# Swapping side chains on a minibinder against a PadR family regulator

The target was a DNA-binding PadR family transcriptional regulator from Bacillota.

Target sequence: MKDKVLRKLFLGFIQLHILHHACKEPVFGLWMMEELQEHGYEISAGTLYPIFHNLEKSGLLYSIEKVIDGKVRKYYQITAEGEEVLKLAKEKAMELIDELE

Starting binder sequence: DNILTPEAQAAEDKLYDELVANGYDAIAGELAYIRDNSKSAEEFSGPAWDLRGDYKAKVTPEVQQAMDEFKDPLSQQVLDEFLQ

In silico complex, binder last:
């Protein structure tokens, strides 16, 4: 029960982290996983890659593929729709924190 | 013994068939190995998502399409199970 609630909350926070960083510069899986771990999230590649995929399918991210030394690396950047979602989510988060004080 | 939903399993079957049909037997073998050694869709998803970068740069359009199509049902299953 408690673990389910935390996973739902953390998924929301993780998606917000992804959008925030993708707004500033292109992001890729390994880098984002390390960033999230630095913030105390324990997330596997097996869960993170689906999150990126879902955000892309929802129109909030788009991907760019680069071939470097014969390897493909997929980068994600925020869309205009993703920026609007990020802005709204930040406003709601700030409102919540103000209420909790 | 099937850790995937019917939708994800059907997409894996198609990907496996495309890999073999296009001469990517090593990648097909890797996919089967990952499946045999995974206990959940989440455990399968990590390694199956990034099937050896070197091969991705060389795959045919048919294989690339099958890889892309596989990600939809797999992602849905993993996220559904994560949220249970």
């Amino acid at each position: 029960m408690k673990d389910k609630v935390l996973r739902k909350l953390f998924l929301g926070f993780i998606q917000l982290h992804i959008l925030h960083h993708a707004c500033k510069e292109p992001v890729f899986g390994l880098w984002m996983m390390e960033e999230l771990q630095e913030h105390g999230y324990e997330i596997s590649a097996g869960t993170l890659y689906p999150i990126f995929h879902n955000l892309e399918k929802s129109g909030l991210l788009y991907s760019i593929e680069k071939v470097i030394d014969g390897k493909v690396r997929k980068y994600y950047q925020i869309t205009a729709e993703g920026e609007e979602v990020l802005k709204l989510a930040k406003e709601k988060a700030m409102e919540l924190i103000d209420e909790l004080e | 013994d099937n850790i995937l939903t019917p939708e994800a399993q059907a997409a894996e079957d198609k990907l496996y068939d495309e890999l073999v049909a296009n001469g990517y037997d090593a990648i097909a073998g890797e996919l089967a190995y990952i499946r045999d050694n995974s206990k959940s869709a989440e455990e399968f998803s990590g390694p199956a998502w990034d099937l050896r970068g070197d091969y991705k740069a060389k795959v045919t359009p048919e294989v690339q399409q099958a890889m892309d199509e596989f990600k939809d049902p797999l992602s849905q299953q993993v996220l559904d199970e994560f949220l249970q």

Nothing was measured in a laboratory: all structures and outcomes here were predicted by a model.

## Step 1: Positions 12, 45, 49 and 64

Four swaps were made in the binder: E to F at position 12, S to A at 45, W to F at 49 and Q to R at 64. The variant ranked better than the start and became the best design so far.

On binder helix 3, A45 still lay against target G46 but lacked serine's hydrogen bond to that backbone. The smaller ring of F49 kept tryptophan's contacts with target Y49, P50 and H53. F12 on helix 1 made no lasting contact, and R64 on helix 4 only grazed target E65. Binder E42 also gained a hydrogen bond to target T47. No single swap could be credited.

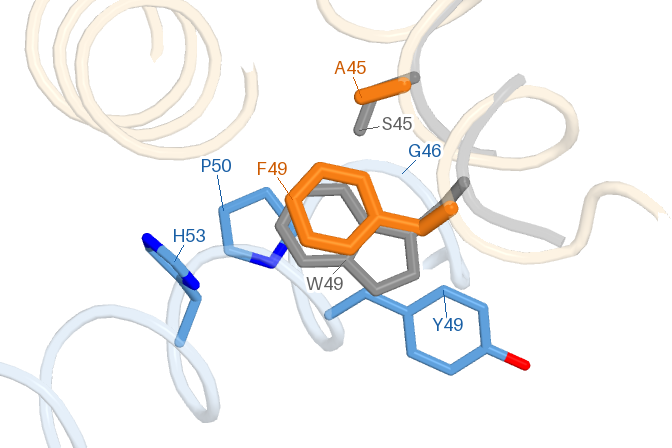
W to F at position 49 and S to A at 45 beside target G46, Y49, P50 and H53, with old side chains gray, new ones orange and target residues blue. Dashes in these pictures mark polar contacts in a single prediction; the text counts only contacts that most of the models share.

## Step 2: Positions 78, 79 and 83

Swapping V to T at position 78, L to Q at 79 and L to W at 83 gave a large predicted loss, and the variant was dropped.

These helix 4 residues had formed a nonpolar strip: V78 against target P50, L79 against target P50, I51 and N54, and L83 against target K8 and L11. The model could not place the variant reliably, so its new contacts were unknown. Added polarity or tryptophan's bulk may have spoiled the fit.

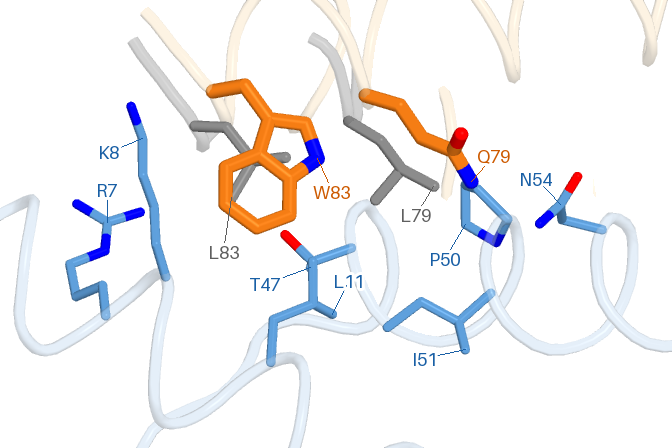
L to W at position 83 and L to Q at 79, with target K8, L11, P50, I51 and N54.

## Step 3: Positions 53 and 78

With G to M at position 53 and V to H at 78, the design ranked far worse, and neither swap was kept.

Binder G53, on helix 3, had only brushed target V72, while V78 had rested on target P50. No trustworthy complex emerged. Methionine may have lacked room, or the polar histidine may have matched the proline ring less well than valine did.

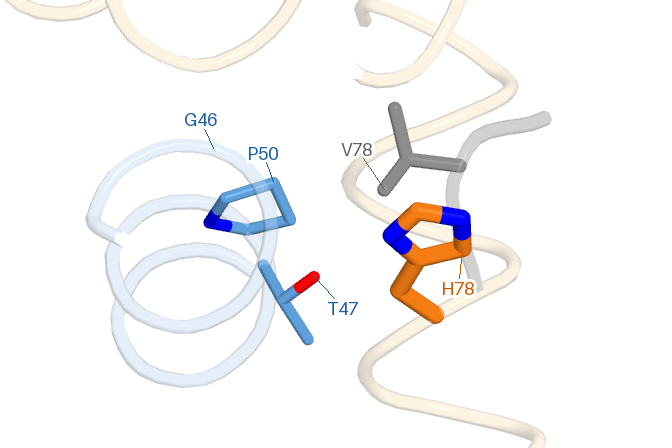
V to H at position 78, overlaid on the earlier pose near target G46, T47 and P50.

## Step 4: Positions 45, 49, 75 and 84

This step combined A to T at position 45, F to W at 49, S to Y at 75 and Q to Y at 84. The set was predicted to be very harmful and was discarded.

Binder A45 had sat against target G46, and S75 against target P50 and H53. Larger side chains could have crowded either spot, although the variant's placement was too uncertain to tell. Tryptophan was a less likely cause, having fitted at position 49 in the starting design.

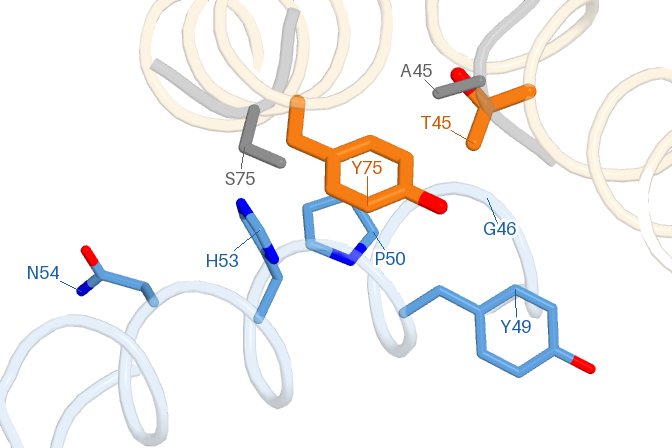
S to Y at position 75 and A to T at 45, with target G46, Y49, P50, H53 and N54.

## Step 5: Positions 68, 75 and 84

After D to L at position 68, S to V at 75 and Q to Y at 84, the design was expected to be a much weaker binder and was set aside.

Binder D68 had only skimmed target H53, as the terminal Q84 had target K4 and R7. S75 was more closely engaged, so a branched valine may have been too wide there. However, the model found no dependable arrangement, and this loss shared Y84 with step 4.

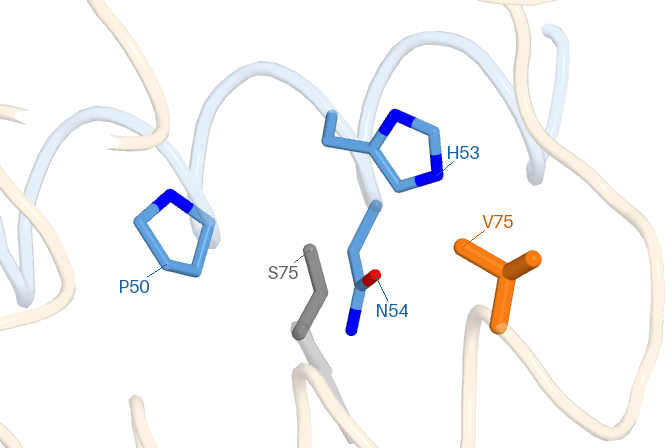
S to V at position 75, superimposed on the earlier pose beside target P50, H53 and N54.

## Step 6: Positions 42, 53 and 79

Next came E to L at position 42, G to L at 53 and L to M at 79. The variant ranked far worse, leaving the best design so far unchanged.

Binder E42, on helix 3, had hydrogen-bonded to target S44 and T47 while lying against G46. A carboxylate can accept bonds from hydroxyl groups, whereas leucine's side chain cannot. This offered a plausible cause, but without a credible complex the other swaps remained suspects too.

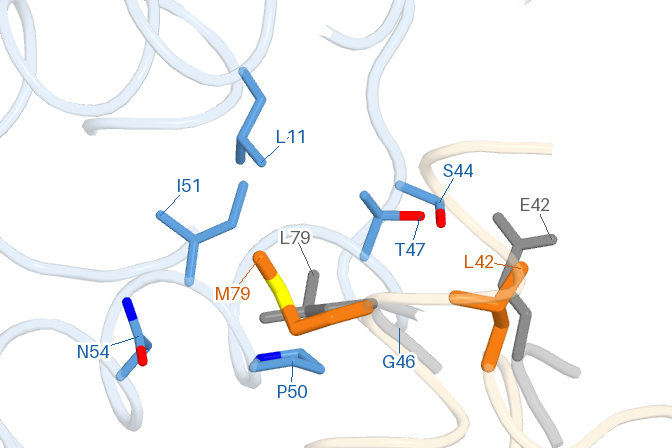
L to M at position 79 and E to L at 42, with target S44, T47, P50, I51 and N54.

## Step 7: Positions 53 and 56

Changing G to S at position 53 and K to L at 56 was predicted to be harmless. The variant ranked about level and was not adopted.

Where glycine had made only a glancing contact, binder S53 formed a backbone-to-backbone hydrogen bond with target V72. Position 56, also on helix 3, held no stable contact before or after. Either the new bond was worth little, or losing the lysine offset it.

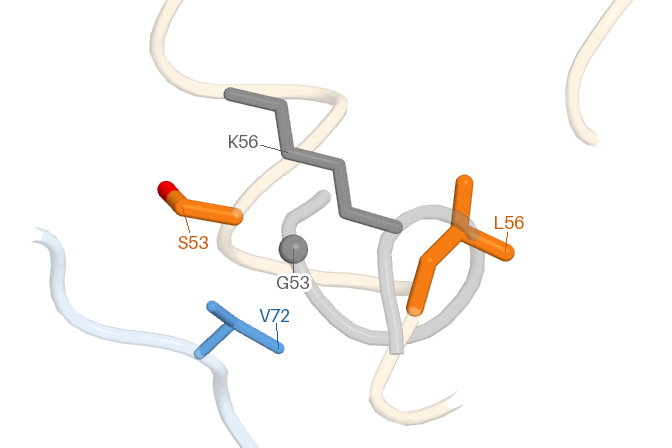
K to L at position 56 and G to S at 53, with target V72.

## Step 8: Positions 42 and 79

The swaps E to P at position 42 and L to V at 79 brought a large predicted loss and were rejected.

The binding geometry was left unresolved. Proline could not have reproduced glutamate's bonds to target S44 and T47, and it may have disturbed binder helix 3. The shorter valine may also have failed to span target P50, I51 and N54 as leucine had.

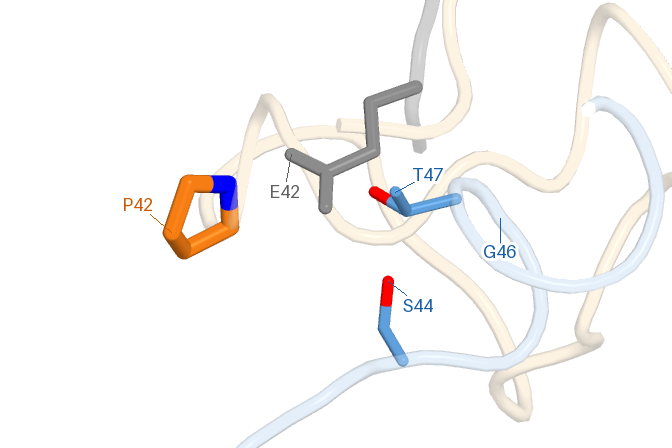
E to P at position 42, laid over the earlier pose near target S44, G46 and T47.

## Step 9: Positions 42, 64, 75 and 79

A variant carrying E to K at position 42, R to L at 64, S to K at 75 and L to F at 79 ranked far worse and went no further.

It had no reliable placement, but the earlier contacts suggested several problems. Lysine removed the hydrogen-bond acceptor facing target S44 and T47, while binder K75 and F79 both added bulk around target P50.

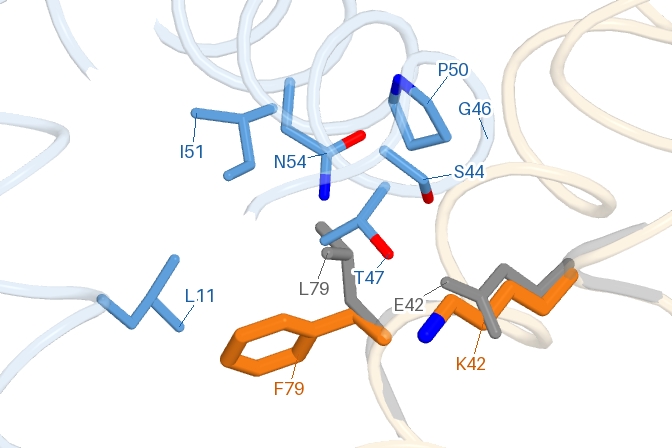
L to F at position 79 and E to K at 42, set on the earlier pose with target S44, T47, P50, I51 and N54.

## Step 10: Positions 42 and 76

Together, E to H at position 42 and Q to L at 76 were predicted to be very harmful, so both were dropped.

The model again could not settle the binder on the target. Since binder Q76, on helix 4, had made no lasting contact, suspicion fell mainly on position 42. Histidine can form hydrogen bonds, but it may have lacked the shape or negative charge suited to target S44 and T47.

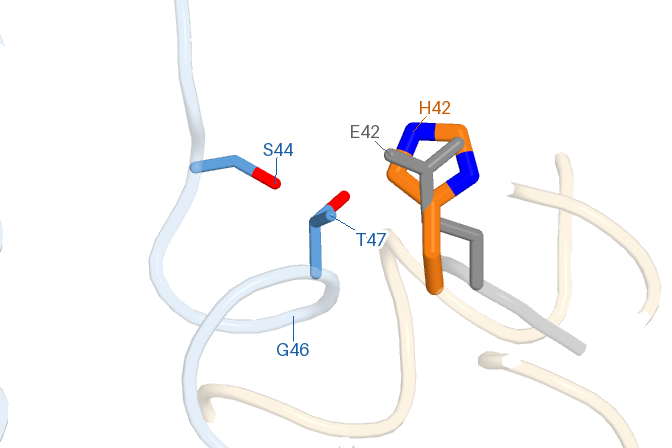
E to H at position 42, with target S44, G46 and T47.

## Step 11: Positions 49 and 51

Swapping F to W at position 49 and L to F at 51 left the ranking about the same, and the best design so far stood.

Binder W49 covered target Y49, P50 and H53 as phenylalanine had, suggesting that this ring-rich patch accepted either aromatic. Position 51 stayed out of steady contact. Binder D54 gained a salt bridge to target K71, while binder E42 lost its bond to target T47, and these changes may have cancelled.

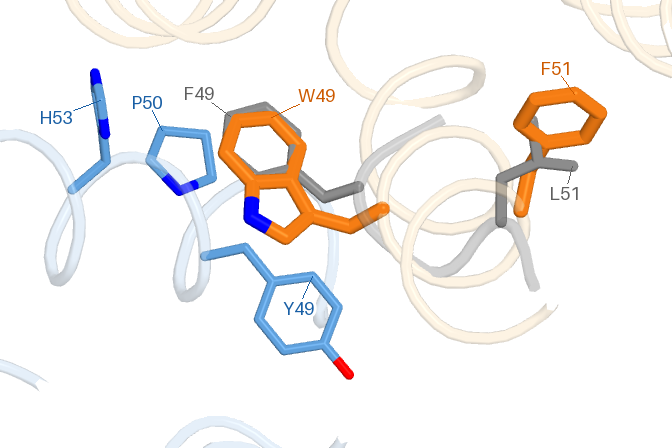
F to W at position 49 and L to F at 51, with target Y49, P50 and H53.

## Step 12: Positions 21, 53 and 71

This step combined A to E at position 21, G to S at 53 and K to I at 71. It produced a large predicted gain, and all three swaps were carried forward.

Binder K71, on helix 4, had leaned on target H53 with its positive charge close to target K74. Isoleucine kept the contact and presumably relieved the repulsion. Binder S53 hydrogen-bonded to the backbone of target V72 through both its own backbone and its hydroxyl. E21, on helix 1, had no stable partner on the target.

Elsewhere, binder D54 gained the salt bridge to target K71, and binder F49 lost contact with target H53. Because S53 had brought no gain in step 7, isoleucine was a likely contributor, though it was never tested alone.

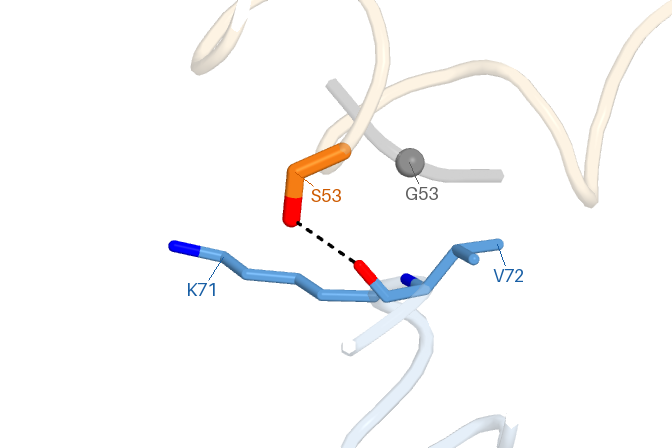
G to S at position 53, with target K71 and V72.

## Step 13: Positions 42, 78 and 83

With E to S at position 42, V to W at 78 and L to E at 83, the design was expected to be a much weaker binder and was discarded.

No convincing complex was modelled. Serine may have been too short to reach target S44 and T47, and tryptophan too large beside target P50. Glutamate might have attracted target K8, but it would also have put a charge against the nonpolar target L11.

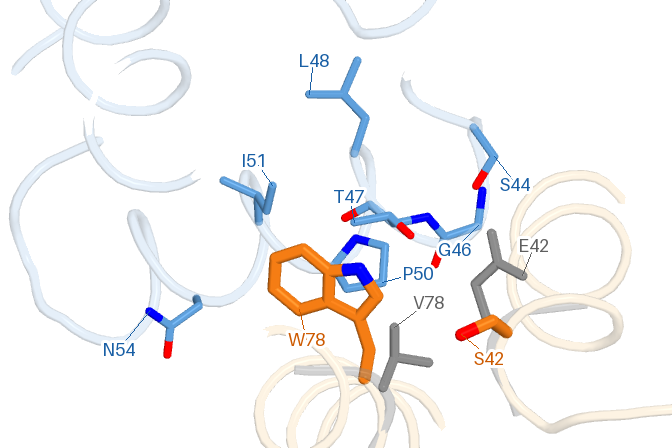
V to W at position 78 and E to S at 42, overlaid on the earlier pose with target S44, G46, T47 and P50.

## Step 14: Positions 12 and 45

The swaps F to E at position 12 and A to S at 45 restored two starting residues. The result ranked far worse, so F12 and A45 stayed.

Binder S45 still lay against target G46 and regained its hydrogen bond to that backbone, while position 12 had no steady contact either way. The contacts therefore did not explain the loss. Alanine may have stabilized helix 3, or phenylalanine may have supported the binder's fold. An extra hydrogen bond was no guarantee of a better rank.

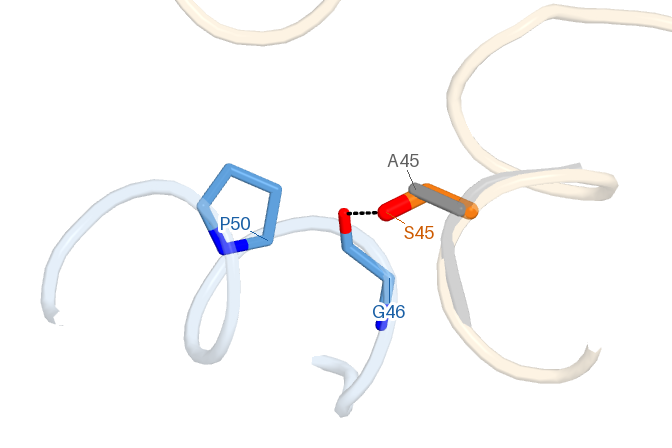
A to S at position 45, with target G46 and P50.

## Step 15: Positions 1 and 20

Changing D to S at position 1 and V to E at 20 was predicted to be harmless but brought no gain, and neither was retained at this step.

Position 1, at the binder's N terminus, and position 20, on helix 1, made no persistent contact with the target before or after, which was consistent with the level ranking.

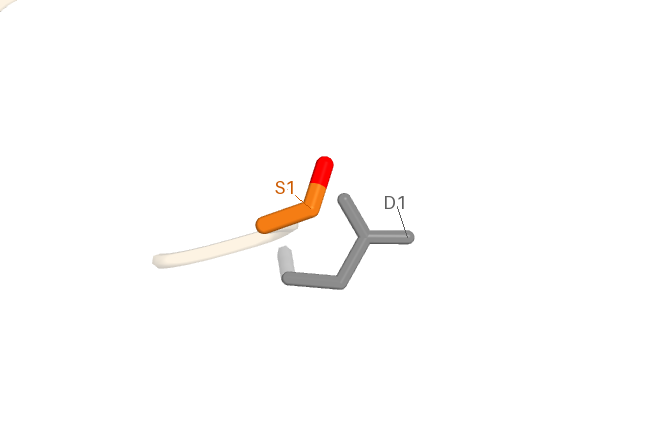
D to S at position 1, with no target residue near enough to draw.

## Step 16: Positions 20 and 70

A variant pairing V to E at position 20 with F to M at 70 ranked better, and both swaps were kept.

Neither position touched the target steadily, with old or new side chain, so direct contacts gave no explanation. E20 had been part of a neutral pair in step 15, which pointed tentatively to M70, perhaps through the way helix 4 settled within the binder.

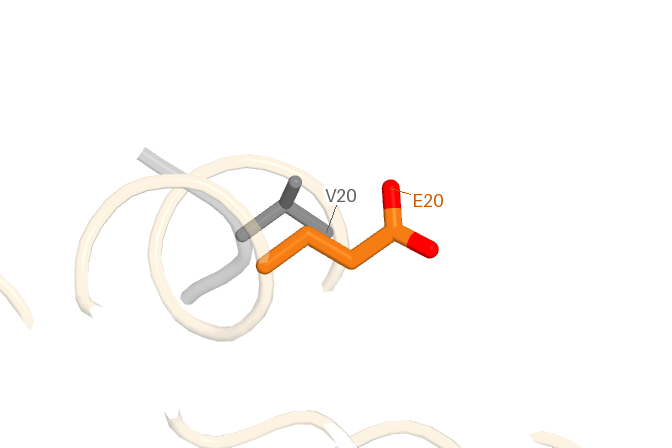
V to E at position 20, with no target residue close enough to show.

## The final design and what this target wants

The design from step 16 was the best overall and ranked far better than the start. It carried the new residues F12, E20, E21, A45, F49, S53, R64, M70 and I71.

Final binder sequence: DNILTPEAQAAFDKLYDELEENGYDAIAGELAYIRDNSKSAEEFAGPAFDLRSDYKAKVTPEVRQAMDEMIDPLSQQVLDEFLQ

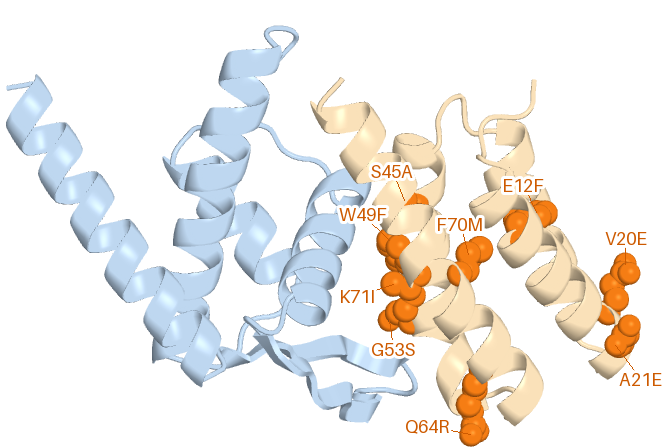
The whole final complex, with the target pale blue, the binder pale orange and side chains that differ from the start as orange spheres.

Binder helices 3 and 4 carried most of the confidently modelled interface. On helix 3, the predictions favored glutamate at 42 to bond with target S44, a small alanine at 45 against target G46, and an aromatic ring at 49 over target Y49 and P50. Serine at 53 bonded to the backbone of target V72. Complementary charges lay along the target's strands: binder D54 paired with target K71, and binder R52 and K56 with target E65, although R52 also sat near the like charge of target K74.

On helix 4, the predictions favored an uncharged isoleucine at 71 against target H53, and aspartate at 72 to engage target H53 and K57. Around target P50 they favored a small serine at 75, valine at 78 and leucine at 79. Binder F82 rested on target R7 and T47, binder L83 on target K8 and L11, and the backbone at binder positions 82 and 84 hydrogen-bonded to target R7.

The predictions argued against replacing binder E42, enlarging S75, altering the nonpolar V78, L79 and L83, placing a long nonpolar side chain at 53, or reverting F12 and A45 together. They also hinted that a positive charge at binder position 71 was best avoided. Every swap was tested alongside others, so each preference for a single position remained an inference.